# Minibinder design against the ribonuclease P protein component of Chitinophagaceae

Target sequence: MTAIKSPHSYGKKEKLKSRKQIGQLFSAGKTIVAFPLKAIYAWQQDAEETVQAGVTTSSRQFKKAVDRNRVKRILREAYRLNKPVLIESLQQKEKKLIIFFIFLGKELPVFEEVNDKMKYVLGKLVKEVVKISADETTATGT

Starting minibinder: GEDLEEKFKNLSDEEYDDKKLILLDYVEEQGDDEEYEKFENMSDEEFQENFVELVKEFMAGEQ

Modelled complex:
Amino acid sequence: MTAIKSPHSYGKKEKLKSRKQIGQLFSAGKTIVAFPLKAIYAWQQDAEETVQAGVTTSSRQFKKAVDRNRVKRILREAYRLNKPVLIESLQQKEKKLIIFFIFLGKELPVFEEVNDKMKYVLGKLVKEVVKISADETTATGT
Amino acid sequence: GEDLEEKFKNLSDEEYDDKKLILLDYVEEQGDDEEYEKFENMSDEEFQENFVELVKEFMAGEQ
């Protein structure tokens, strides 16, 4: 964590912490799966950041908190390193989203495995963002 | 204004499990041990049967 404001930073404002936003994710969330990774995302124009993200894994598969925290750390690092392209595409469309990443695996992952799937998932999401038409980017104006 | 009963009426077991994991993570990150134990100790059947009310209470902020 050498630079909080670098394109690879993942600061407190970028974390998904609002109960209301989590509820909106539950009601309107869309899913992208690339085993062992699942992403659930929803559009959110009220957010202060372009993306607010969370990570989790199964307490049933990883009973020890230290193991869950290790998985979450790997997920956060993979997200941090790959997010710039998504953020740039969202900014060009003047859109914001909330997203949650779920690790579906049963064993502690190797970073490279998670990183490859994070690139794939975020690439799919960028494709969804570029489908947003130009007229939709102005629909929320006065 | 959302009708949560309608939004959540046809969830699969997998969809419920995903949402439970997200709730558990949120509560764990906040350090609320009592709420974490509440969700952790809830059976799958209890969670699914009470899901809409749990989400309403969660979104409103516990009082």

All structures and effects here came from computational prediction, and none was confirmed by experiment.

## The Phe26 face and the basic patch

In trial 1, Val55Met left the modelled interface about unchanged. Valine in the binder's fourth helix lay against target Phe26, and the longer, equally nonpolar methionine did the same. The starting design remained the parent, the best design so far, on which each trial was built.

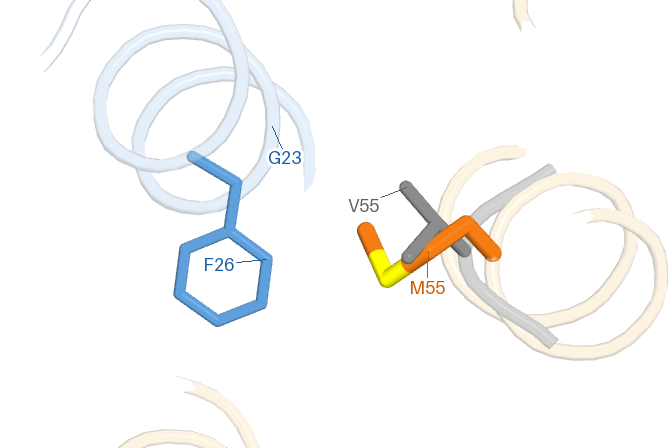
Val55Met beside target Gly23 and Phe26, with the old side chain gray, the new one orange and target residues blue. Each close-up shows one of several predicted models, with close polar atoms joined by dashes; the discussion ignores those that don't recur across predictions.

Lys19Ala + Asp25Asn + Asp32Leu, in trial 2, was computed to be neutral and was not kept. Alanine still touched target Phe26, and position 32 had no stable contact either way. In the second helix, Asn25 traded aspartate's salt bridge with target Lys72 for hydrogen bonds to that lysine and the target's Val55 backbone, which may have compensated.

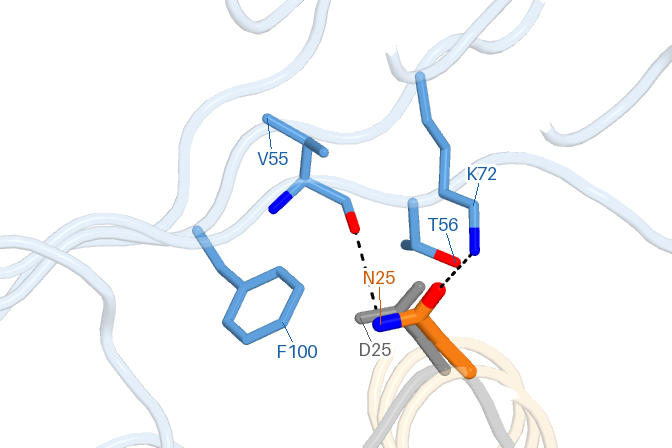
Asp25Asn with target Val55, Thr56, Lys72 and Phe100.

Trial 3, Lys7Ala + Asp25Met + Glu29Met, was predicted to impair binding severely, and no reliable complex emerged. Lys7 had only grazed target Ser27, but Asp25 and Glu29 had both paired with target Lys72, and Glu29 also with Arg76. Two methionines probably left this basic patch without polar partners.

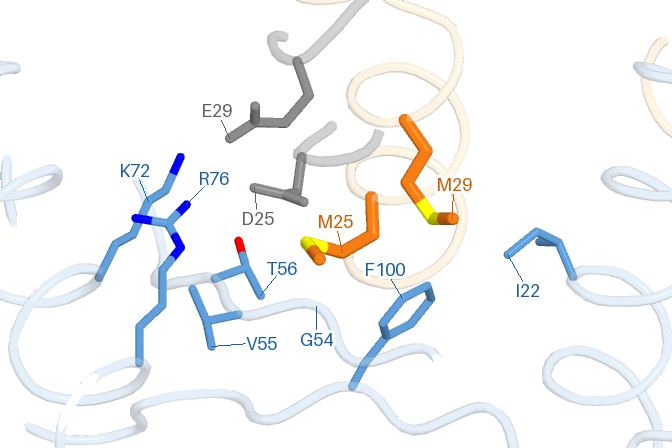
Asp25Met + Glu29Met near target Thr56, Lys72, Arg76 and Phe100.

## Around target Arg19 and Ile22

With Leu23Ser + Glu35Leu + Phe58Glu in trial 4, the modelled interface deteriorated sharply and the binder's placement became uncertain. Leu23 had rested on target Phe26, and Phe58 on target Arg19 and Ile22, while Glu35 only brushed Arg19. Making two nonpolar contact residues polar was the likely cost, though their shares could not be separated.

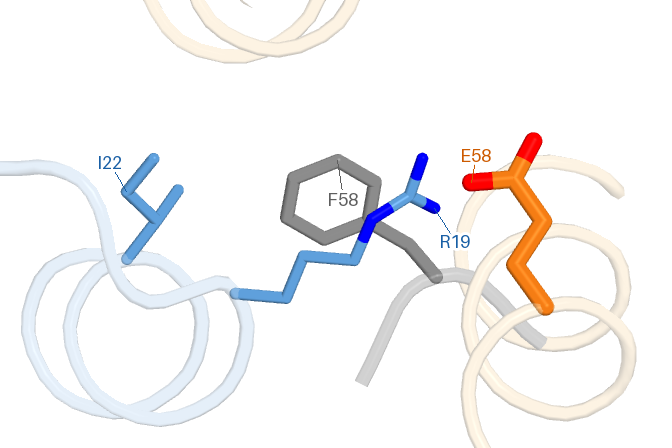
Phe58Glu, overlaid on the parent's pose, beside target Arg19 and Ile22.

Lys19Val + Ile22Gln + Tyr26Glu was computed to be highly unfavorable in trial 5, again without a dependable pose. Lys19 had touched target Phe26, the binder's Ile22 had met target Phe26 and Phe100, and Tyr26 had covered target Lys17, Arg19 and Ile22. Glutamine and glutamate were probably poor substitutes on this largely nonpolar surface.

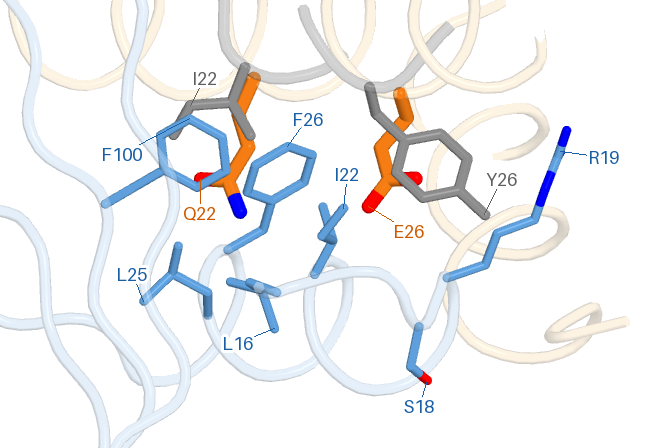
Ile22Gln + Tyr26Glu, overlaid on the parent's pose, near target Arg19, Ile22, Phe26 and Phe100.

Trial 6, Lys7Leu + Phe58Lys + Glu62Asp, was far inferior by the score. Leu7 reached target Phe26 and Ser27, but binder Phe8 lost both. Asp62 hydrogen-bonded to the target's Lys20 backbone, while Lys58 held none of phenylalanine's contacts with target Arg19 and Ile22. A positive charge plausibly fitted badly beside that arginine.

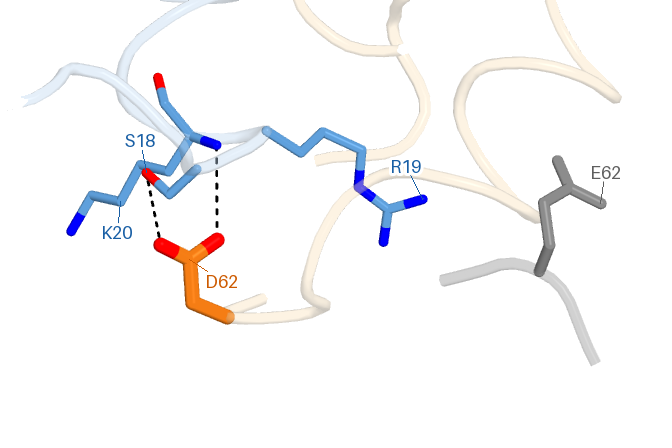
Glu62Asp near target Ser18, Arg19 and Lys20, with the old binder overlaid on the new pose.

Tyr26Glu alone, in trial 7, was predicted to weaken binding greatly. Glutamate formed a salt bridge with target Lys17 and touched target Ile22 and Phe100, but the ring's contact with Arg19 vanished, as did the bridge from binder Glu28 to target Arg68. Even on this basic target, an ion pair apparently could not replace a broad aromatic face. This replacement could also explain much of trial 5.

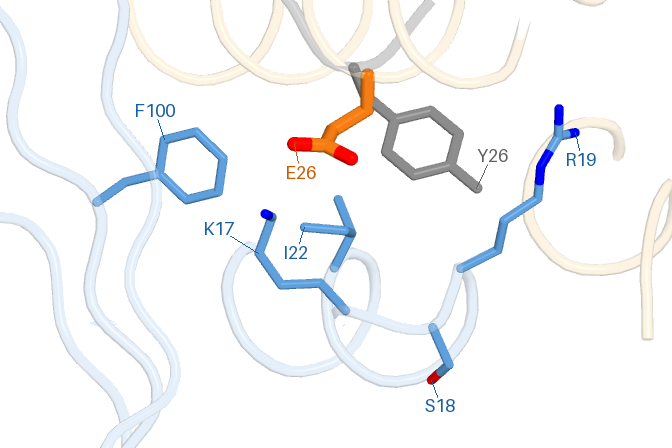
Tyr26Glu among target Lys17, Arg19, Ile22 and Phe100.

## The Thr56 strand and its surroundings

In trial 8, Phe8Tyr + Lys19Ala + Leu21Ile improved the modelled interface and became the parent. Tyr8, in the first helix, kept the ring contacts with target Phe26 and Ser27 and added a hydrogen bond to the Gly23 backbone. Ile21 reached target Thr56 and Ile102 as well as Ser58, which leucine had touched. Ala19 stayed on target Phe26 while removing a positive charge facing a basic protein. Any of these could have contributed.

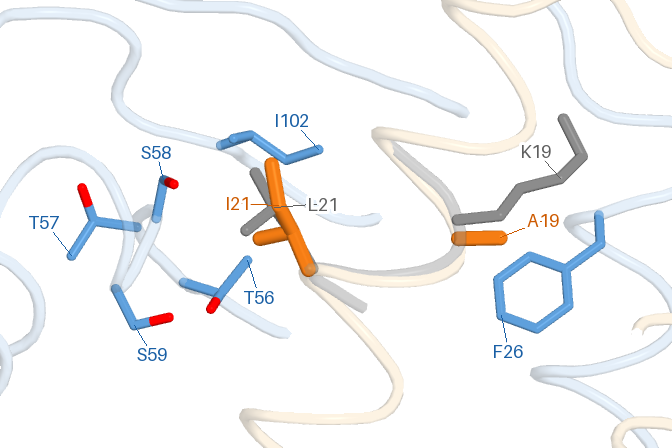
Leu21Ile and Lys19Ala with target Phe26, Thr56, Ser58 and Ile102.

Leu11Met + Asp25Asn + Val55Met made no appreciable difference to predicted binding in trial 9 and was dropped. Position 11 still only skimmed target Phe26, and Met55 lay against it as valine had. Asn25 again exchanged the salt bridge for hydrogen bonds, here to target Lys72 and the Val55 backbone, while keeping the one to Thr56.

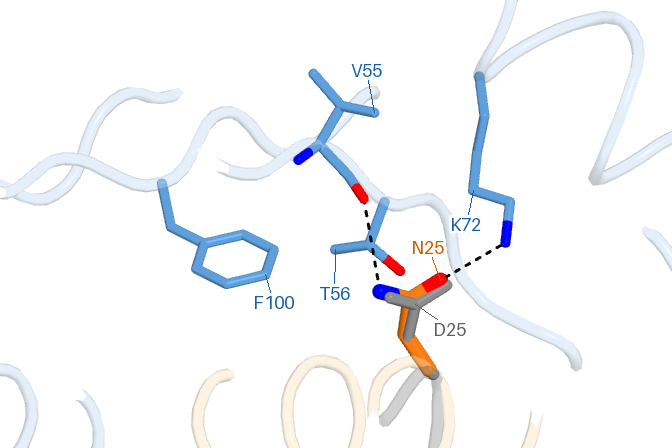
Asp25Asn beside target Val55, Thr56, Lys72 and Phe100.

Trial 10, Ile21Tyr, was computed to be strongly unfavorable. Tyrosine made hydrogen bonds with target Thr56, Ser58 and Arg60 but gave up isoleucine's packing against Thr56 and Ile102. Binder Asp25 also lost its hydrogen bond to Thr56, and Phe58 its contact with target Ile22. The ring was probably too bulky for a site suited to compact aliphatic side chains.

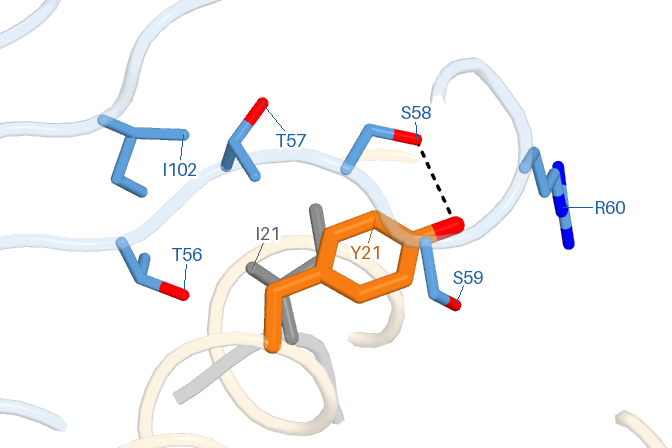
Ile21Tyr with target Thr56, Ser58, Arg60 and Ile102.

The modelled interface deteriorated badly with Glu28Leu + Phe58Ile + Gln63Glu in trial 11, leaving no trustworthy pose. Glu28 had bridged to target Arg68, and Phe58 and Gln63 had both leaned on target Arg19. Isoleucine kept position 58 nonpolar, so the ring's shape may have mattered, although the lost salt bridge was an equally plausible cause.

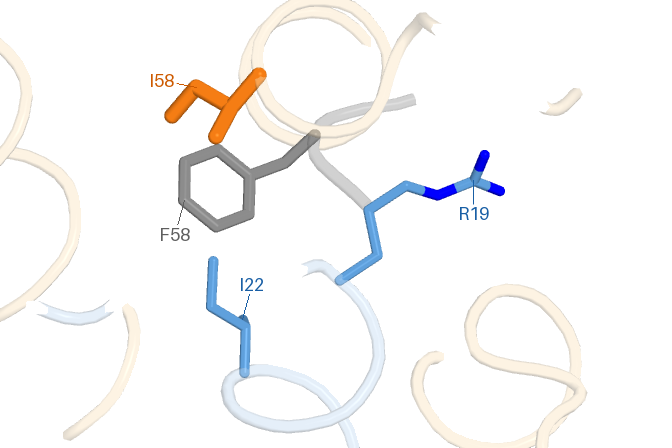
Phe58Ile next to target Arg19 and Ile22.

Asp25Leu + Glu29Arg + Phe51Met, in trial 12, ranked far below the parent by the score, and the binder could not be placed reliably. Leucine could not reproduce aspartate's polar bonds to target Thr56 and Lys72. Arginine put a positive charge where Glu29 had paired with target Lys17 and Lys72, and methionine removed a ring from target Phe26. As in trial 3, the basic patch lost two acidic partners.

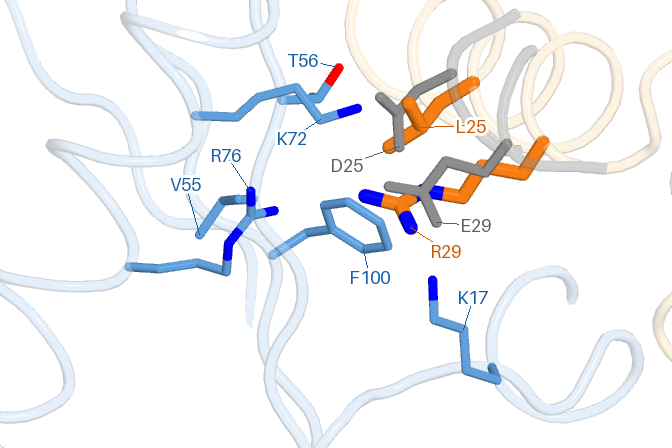
Asp25Leu + Glu29Arg, overlaid on the parent's pose, near target Lys17, Thr56, Lys72 and Arg76.

## The rim and the neighboring core

Trial 13, Glu40His, was predicted to impair binding. Glutamate in the third helix had only grazed target Ser59, and histidine made no lasting contact. So small a change explained little, though losing negative charge near a basic target may have mattered.

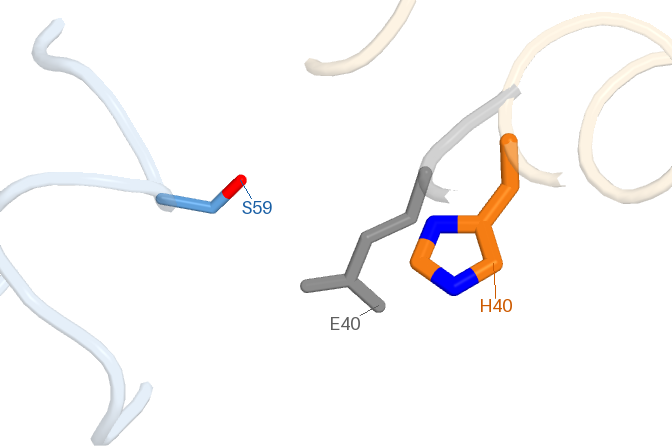
Glu40His near target Ser59.

Trial 14, Val27Tyr, was predicted to strengthen binding and gave the next parent. Valine in the second helix had made no stable contact, and tyrosine just reached target Arg19. Aromatic rings can pair well with arginine, but this contact was too faint to account for the gain.

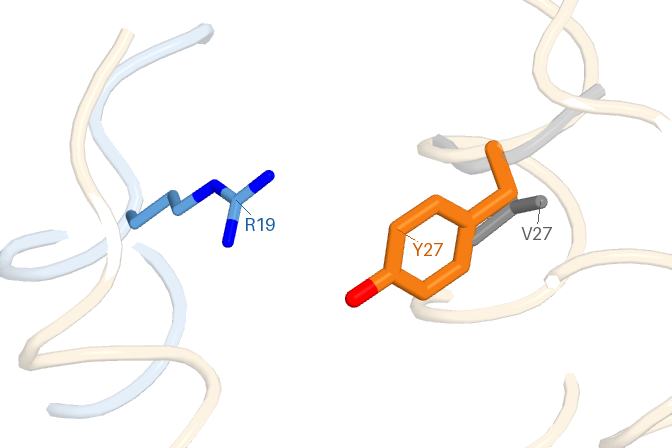
Val27Tyr near target Arg19.

Glu2Pro + Asp25Asn + Val55Met proved superior by the score in trial 15 and was carried forward. Position 2 stayed clear of the target, Asn25 hydrogen-bonded to target Thr56 and Lys72 in place of the salt bridge, and Met55 remained on target Phe26. The latter two replacements had brought no gain in earlier trials, so the proline or the changed parent may have mattered. The contacts did not settle it.

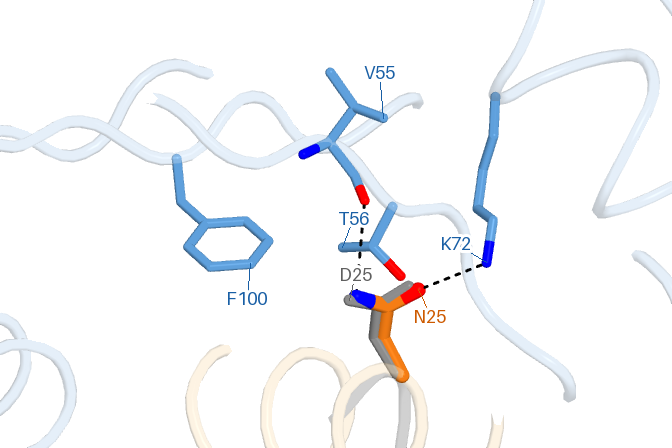
Asp25Asn among target Val55, Thr56, Lys72 and Phe100.

In trial 16, Glu40Asn + Asp44Glu + Gly61Gln was computed to be roughly neutral, and the parent stayed. Asn40 still only brushed target Ser59, and Glu44 preserved the salt bridge to target Arg60. Gln61 added packing and a hydrogen bond with target Arg19, but exposed polar contacts compete with water and may have been worth little.

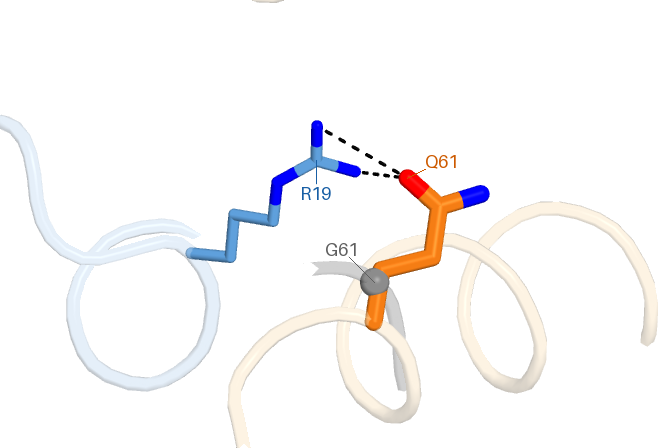
Gly61Gln beside target Arg19.

Leu11Trp + Ile22Leu + Leu24Ser was predicted to weaken binding in trial 17. Leu22 kept isoleucine's contacts with target Phe26, Phe100 and Ile102, and Ser24 lost a faint touch on target Ser59. Trp11 settled against Phe26, while binder Tyr8 lost its hydrogen bond to target Gly23 and its contact with Ser27. The large indole may have displaced it.

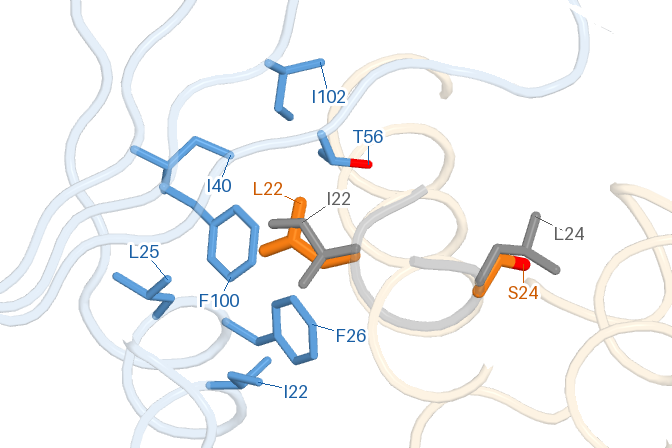
Ile22Leu + Leu24Ser near target Phe26, Thr56, Phe100 and Ile102.

With Tyr8Ser + Glu29Val + Phe58Gln in trial 18, the modelled interface deteriorated greatly. Ser8 lost tyrosine's hold on target Gly23, Phe26 and Ser27. Val29 touched target Lys15 instead of bridging to Lys72 and Arg76, and Gln58 only skimmed target Arg19 and Lys20. Other contacts shifted too, suggesting that the binder had slipped after losing two rings and a charge.

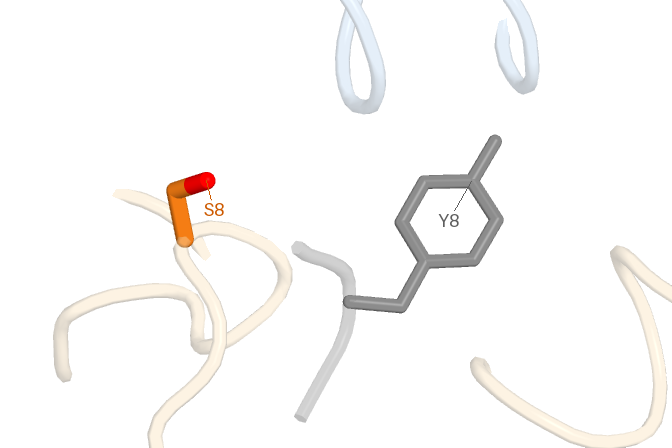
Tyr8Ser, with the old binder overlaid on the new pose and no target residue close enough to draw.

## The complete interface

The best design came from trial 15 and carried Glu2Pro + Phe8Tyr + Lys19Ala + Leu21Ile + Asp25Asn + Val27Tyr + Val55Met. Its interface was predicted with confidence and was far superior to the start by the score.

Final sequence: GPDLEEKYKNLSDEEYDDAKIILLNYYEEQGDDEEYEKFENMSDEEFQENFVELMKEFMAGEQ

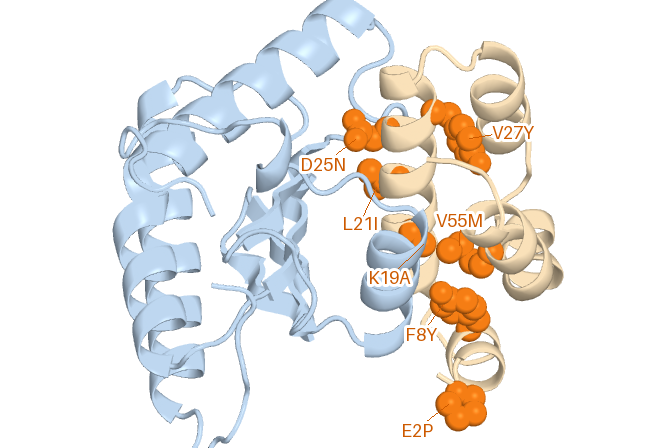
The final complex, with the target pale blue, the binder pale orange and side chains that differ from the start as orange spheres.

The predictions favored a nonpolar core around target Phe26, supplied by binder Tyr8, Ala19, Ile22, Leu23, Phe51 and Met55, with valine serving about as well at 55. They favored a compact aliphatic residue at binder position 21 against target Thr56 and Ser58, and aromatic rings at 26, 27 and 58 near target Arg19. Phe58 was only ever replaced alongside other residues, so the case for it was indirect.

Around that core, the favored designs placed aspartate or asparagine at binder position 25 for target Thr56 and Lys72. Acidic residues at 14 and 18 met target Lys38, while those at 28, 29 and 44 met Arg68, the Lys72 and Arg76 pair, and Arg60, respectively. The predictions argued against tyrosine at 21, glutamate at 26, histidine at 40, and combinations that made the core polar or stripped the basic patch of its partners. New hydrogen bonds or salt bridges did not make up for lost packing in these models.